Engineer: The site on this Immunity protein 35 domain-containing protein, from Flavobacterium columnare, mixes exposed strand backbone, greasy side chains and acidic groups. How does a nanobody satisfy all three?

The target: MLTDQEMLKVAERYLEKRKGTKTIDVIIEGIYKKPYGNIYSYQSKDYIDTGNFNKSLVGNAPFLVEKETGRVVQFSTSTILEEEIKAYENGTIGKSLDLYWYPDEDRFDYK

The starting nanobody: EVQLVESGGGVVQPGGSLRLSCVASRITVSFNTMAWYRQTPGNQRDWLATINSRGNIDYADSVKGRFTVSRDNAKNTVYLQMNSLRPEDTALYYCRDMPFNYWGQGTLVTVSS

Computed backbone of the complex, before any changes:
Amino acid sequence: MLTDQEMLKVAERYLEKRKGTKTIDVIIEGIYKKPYGNIYSYQSKDYIDTGNFNKSLVGNAPFLVEKETGRVVQFSTSTILEEEIKAYENGTIGKSLDLYWYPDEDRFDYK
Amino acid sequence: EVQLVESGGGVVQPGGSLRLSCVASRITVSFNTMAWYRQTPGNQRDWLATINSRGNIDYADSVKGRFTVSRDNAKNTVYLQMNSLRPEDTALYYCRDMPFNYWGQGTLVTVSS
Repeated sequence: MLTDQEMLKVAERYLEKRKGTKTIDVIIEGIYKKPYGNIYSYQSKDYIDTGNFNKSLVGNAPFLVEKETGRVVQFSTSTILEEEIKAYENGTIGKSLDLYWYPDEDRFDYK
Repeated sequence: EVQLVESGGGVVQPGGSLRLSCVASRITVSFNTMAWYRQTPGNQRDWLATINSRGNIDYADSVKGRFTVSRDNAKNTVYLQMNSLRPEDTALYYCRDMPFNYWGQGTLVTVSS
């Protein structure tokens, strides 16, 4: 069972992994707590540091860090967050090549 | 689900003051970027103020100097202190969780002589 701080560290590692060669720095902007883990939203570091709304991102989908395993589940931008949460909770979340990230193995998977 | 509950609205004379509260569940107001908006009938919601985890606060020009955002982390609550109220401040006031785009139900402020 991961603590809130441990899940946050996984979330930060995931953002670093996903950044790759992109030039825009991002950081965690929000935490939405669930019994099974925490859902994280991210935003442009420049916007968060300065308050300059013109630096804010759009189309940046949240992701879940599972409390028991630290597995990351990336929500889609194609539907609203509540529908993605329902799909995850009901076991009907849509598959994609990057749906899951396993932090201990540094491995993406769809199952 | 996230719930945001605004309160503190009411009727006040021009020049008066009110403090609005927004109590949140499932999100942490000290971490999440939170905002205040207001709406008059037939119009879009107007942004008023934003506060983020770094303590950066930004205000719309129309309220700068009169309205102040603050928070109480222990109560998971965001406040909007409204001073020098004018009739044009009459509106339904909303709290918004920006990262996940959740809204409260609104609290009505009426500024009337």

Analyst: Every structure and binding outcome here is a computed prediction, not a measurement. Numbering runs sequentially along each chain, without an antibody scheme. Initially, the binder's CDR1 follows the target's strand from I28 to K33, CDR2 meets the target's helical I48 and D49, and F100 in CDR3 nestles among the target's strands, P62 and L81.

Engineer: Which direction does binding move with T33->R, in CDR1?

Analyst: It is predicted to stay about flat. Threonine hydrogen-bonds to the target's E29; arginine makes a salt bridge and backbone bond there and reaches I48. But the binder's N56 loses its bonds to the target's I48 and D49 backbone, perhaps cancelling the gain. The start remains the current lead.

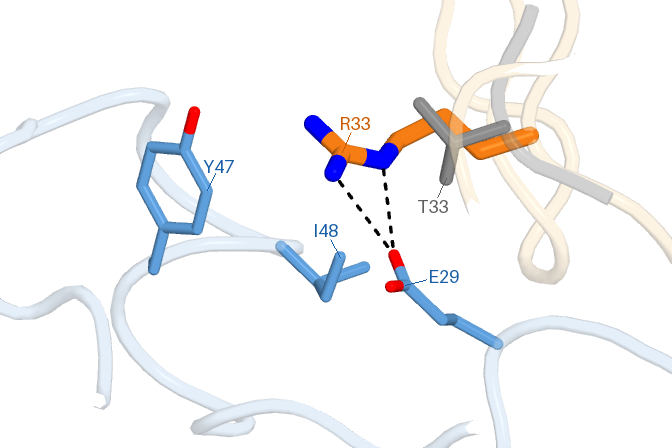
T33->R near the target's E29, Y47 and I48, with the old side chain gray, the new orange and target residues blue. Only one of the repeated predictions is pictured each time, with dashes for its possible hydrogen bonds; the text follows the consensus of the predictions, so the two can differ.

Engineer: Does M98->R/Y102->D, in CDR3, make this a weaker binder?

Analyst: Yes, weaker in the prediction. M98 has no steady contact, and arginine only grazes the target's Y47. Aspartate gives up tyrosine's contact with the target's Y32 and hydrogen bond to E82. That loss is a plausible cause, though the edits aren't separated.

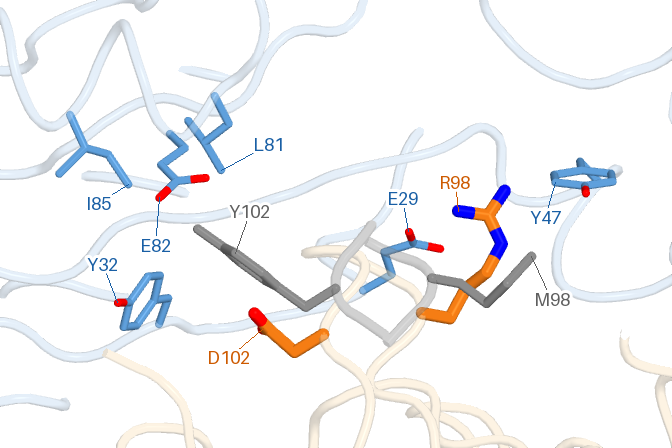
M98->R/Y102->D with the target's Y32, Y47 and E82.

Engineer: Could M98->I/F100->Y give a tighter hold?

Analyst: No, a far looser one is predicted, and the binder can't be placed reliably. Tyrosine's hydroxyl may not suit the largely greasy pocket around F100, but isoleucine could also disturb the loop.

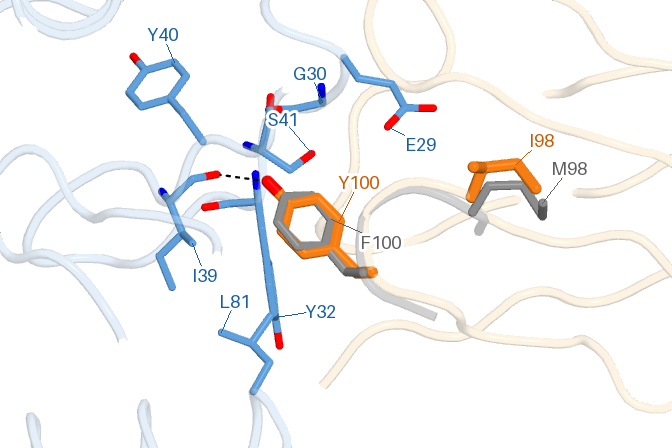
M98->I/F100->Y with the target's Y32, I39 and L81.

Engineer: Is T28->V, in CDR1, bad news for binding?

Analyst: No, the prediction is good news. Threonine only brushes the target's I31 and K33, whereas valine settles against both. Replacing a hydroxyl with a methyl probably suits isoleucine and lysine's hydrocarbon stem. This becomes the current lead.

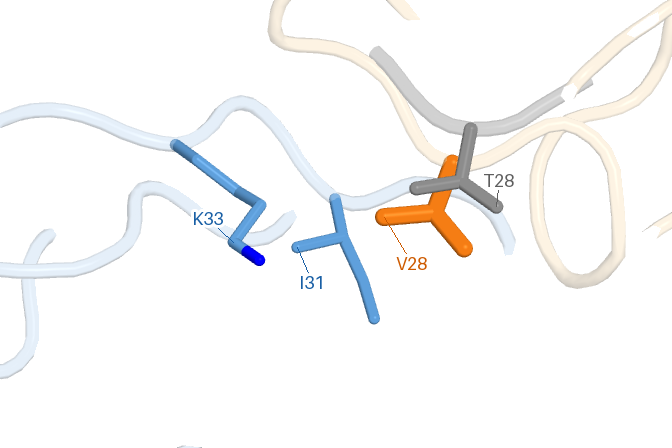
T28->V beside the target's I31 and K33.

Engineer: What happens to binding with V28->A?

Analyst: It likely drops sharply. Alanine loses the target's K33 and hardly reaches I31, suggesting that the position needs valine's bulk as well as its nonpolar character. Valine stays.

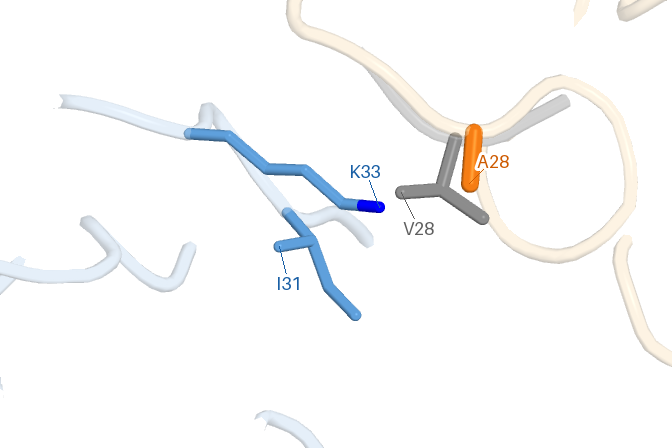
V28->A beside the target's I31 and K33.

Engineer: Which way does F100->L move binding?

Analyst: Far downward, by prediction. Phenylalanine touches the target's G30 through Y32, I39 through S41, P62 and L81. Leucine keeps only Y32 and L81, so it apparently can't fill the space a flat ring does.

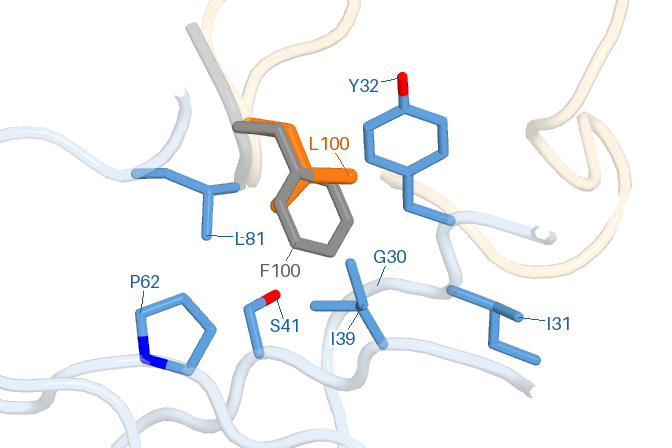
F100->L among the target's Y32, I39, P62 and L81.

Engineer: Does F31->Y/P99->A, in CDR1 and CDR3, weaken binding?

Analyst: Yes, it is modelled as weaker. Tyrosine keeps the target's I31 and adds I28, while alanine keeps E29 but loses proline's contact with G30. Losing proline's rigidity might matter, but neither edit can be blamed alone.

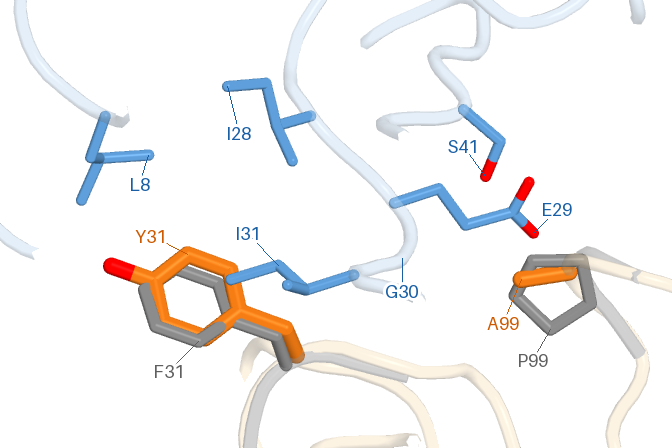
F31->Y/P99->A with the target's I28, E29, G30 and I31.

Engineer: Could F31->R tighten the hold?

Analyst: No, the expected hold is looser. Arginine touches the target's I31 as phenylalanine does, so the contacts explain little. A charged group may be a poor neighbour for that greasy side chain.

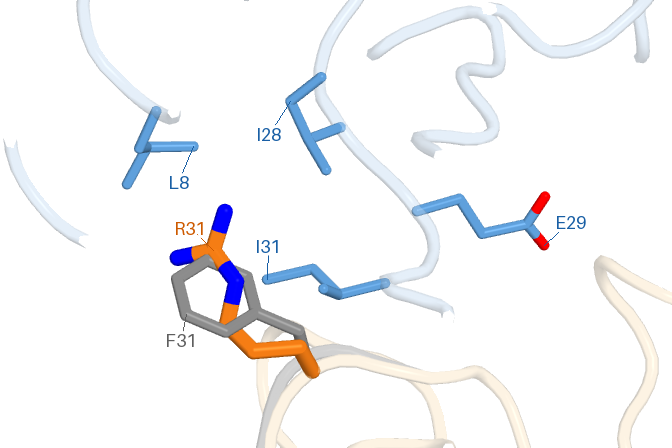
F31->R near the target's L8, I28 and I31.

Engineer: Is F100->W bad news?

Analyst: Yes, very bad news for predicted binding. Tryptophan reaches the same target residues as phenylalanine, but the binder's I27 leaves the target's Y32, and the binder's T33 loses its hydrogen bond to E29. The larger ring may push CDR1 out of place.

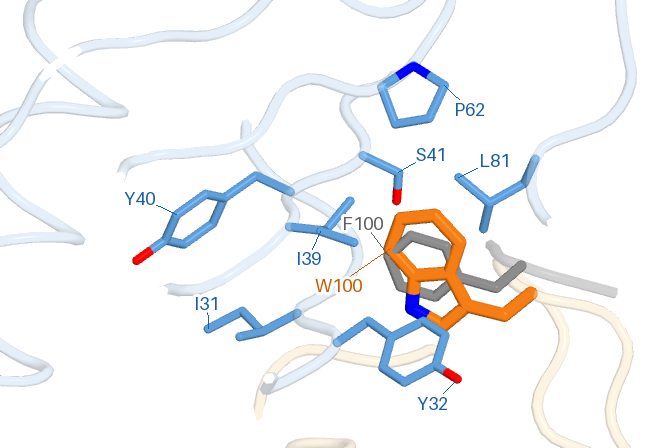
F100->W among the target's Y32, I39, P62 and L81.

Engineer: What happens in the N32->R variant, in CDR1?

Analyst: Binding likely falls steeply. Asparagine rests on the target's G30 and hydrogen-bonds to the I31 backbone; arginine does neither and merely skims E29. Despite new contacts elsewhere, the binder's R26 and I27 leave the target's Y32, and R26 loses its backbone bond to K33. Arginine seems too long here.

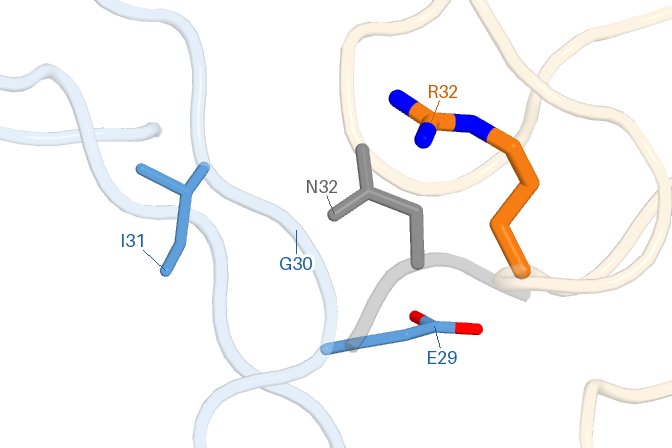
N32->R beside the target's E29, G30 and I31.

Engineer: Where does binding go with N32->Q?

Analyst: Downward, in the model. Glutamine keeps both the contact with the target's G30 and the bond to I31, so the contacts don't explain it. Its extra methylene may strain the fit.

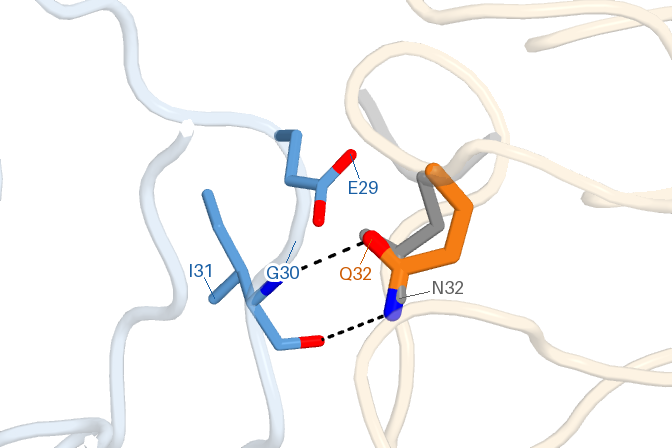
N32->Q beside the target's G30 and I31.

Engineer: Does N32->Y make a weaker binder?

Analyst: Yes, a much weaker one is predicted. Tyrosine keeps asparagine's contacts, but the binder shifts, and its R26 and I27 again lose their grip around the target's Y32 and K33. Together, these variants suggest there is little room beyond asparagine.

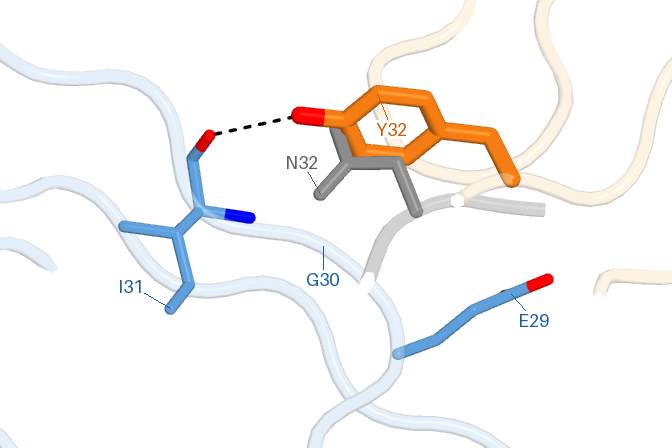
N32->Y beside the target's G30 and I31.

Engineer: Could S53->R/D58->N, in CDR2, give a tighter hold?

Analyst: Yes, the computed hold is tighter. Serine only brushes the target's I28 and I48; arginine lies against the target's I27 and hydrogen-bonds to the I28 backbone. D58 has no steady contact, and asparagine just grazes the target's T50 and G51. Elsewhere, the binder's N32 gains contact with the target's I31, and P99 a backbone bond to S41. Arginine's reach may help, as may shedding a negative charge near an acidic surface. Both edits enter the current lead.

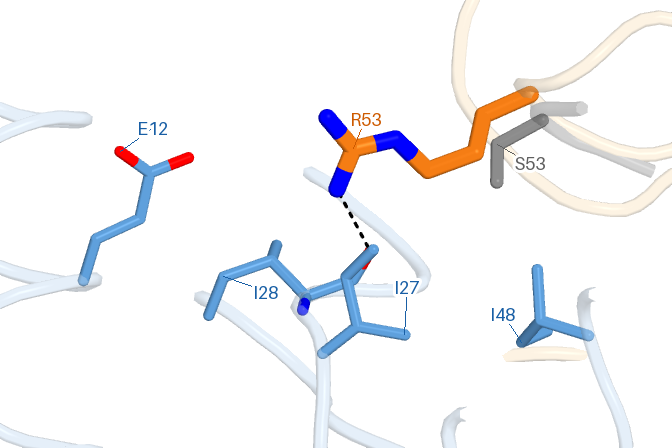
S53->R near the target's E12, I27, I28 and I48.

Engineer: Is P99->Q bad news for binding?

Analyst: Yes, the predicted loss is large. Glutamine still touches the target's E29 and G30, and hydrogen-bonds to E29 and S41. Yet the binder's I27, V28 and F31 lose the target's Y32, K33 and E29, respectively. Proline may hold CDR3 in a shape that lets CDR1 seat properly.

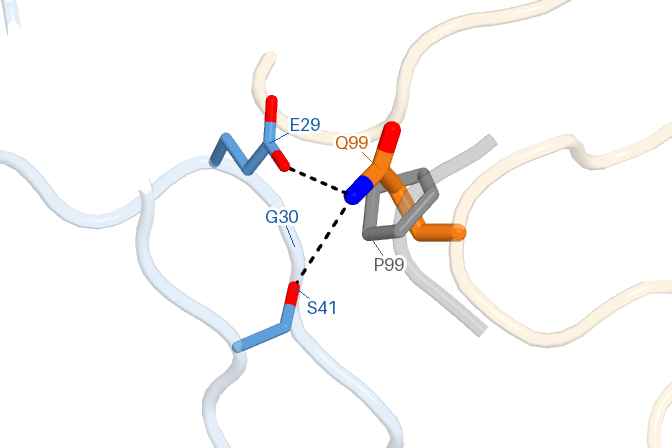
P99->Q with the target's E29, G30 and S41.

Engineer: What happens to binding with N58->A/F100->L?

Analyst: It likely goes down. Alanine gives up asparagine's faint contacts, leucine keeps only the target's Y32, and the binder's P99 loses its bond to S41. Leucine's earlier result makes it the likelier cause, but alanine's effect isn't isolated.

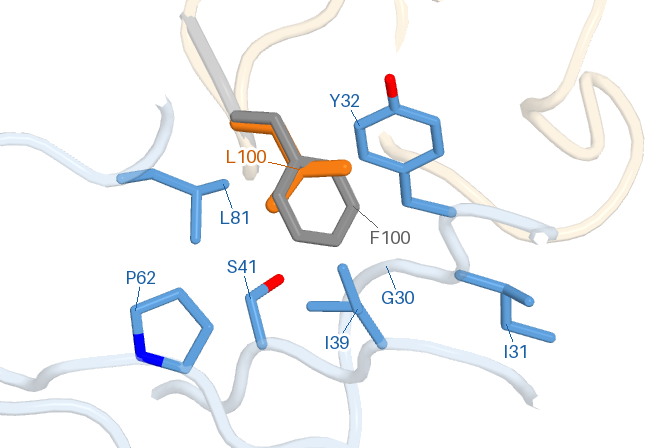
F100->L among the target's Y32, I39, S41 and L81.

Engineer: Which direction does binding take with F100->E?

Analyst: Steeply downward, as predicted by the model. Glutamate hydrogen-bonds to the target's S41 and keeps Y32, P62 and L81, but loses the rest of the pocket. The binder's V2 and R26 also lose contact with the target's Y32. One hydrogen bond probably can't pay for putting a charge in greasy surroundings.

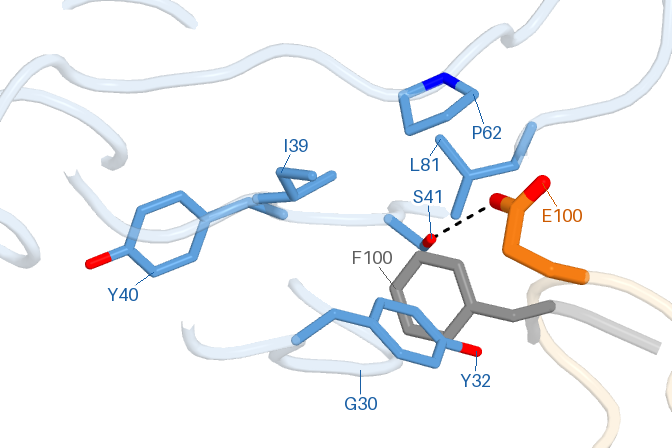
F100->E among the target's Y32, S41, P62 and L81.

Engineer: Which candidate is best overall?

Analyst: The one carrying T28->V/S53->R/D58->N. Its interface is modelled with confidence, and its predicted binding is far better than the start's.

Its sequence: EVQLVESGGGVVQPGGSLRLSCVASRIVVSFNTMAWYRQTPGNQRDWLATINRRGNINYADSVKGRFTVSRDNAKNTVYLQMNSLRPEDTALYYCRDMPFNYWGQGTLVTVSS

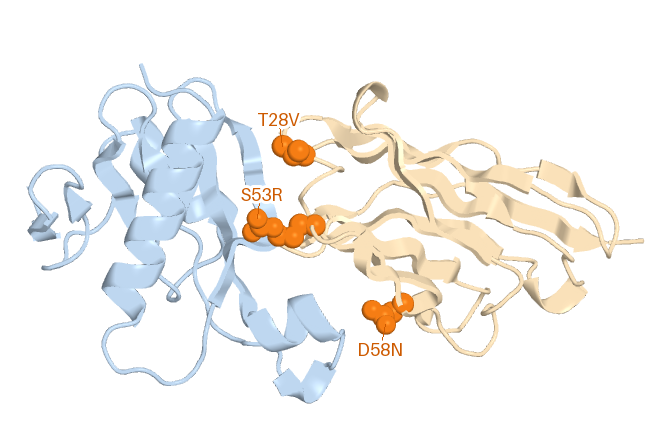
The whole final complex, with the target pale blue, the binder pale orange and side chains that differ from the start as orange spheres.

Engineer: So what does this target want from a binder?

Analyst: The predictions favor a close fit along its strand from I28 to K33. On the binder, that means a branched nonpolar valine at 28, phenylalanine at 31, compact asparagine at 32 to bond with the backbone, and proline at 99. The pocket prefers phenylalanine at 100 over the smaller, larger and charged replacements tried. The target's Y32 stays flanked by the binder's V2, R26, I27 and Y102, with Y102 also bonding to the target's E82.

In CDR2, the predictions favor arginine at 53 and neutral asparagine at 58 as a pair, alongside the existing salt bridge from the binder's R54 to the target's D49. They argue against shrinking position 28, enlarging 32, putting charge at 31 or 100, and adding polar contacts at the cost of CDR1's fit against the strand.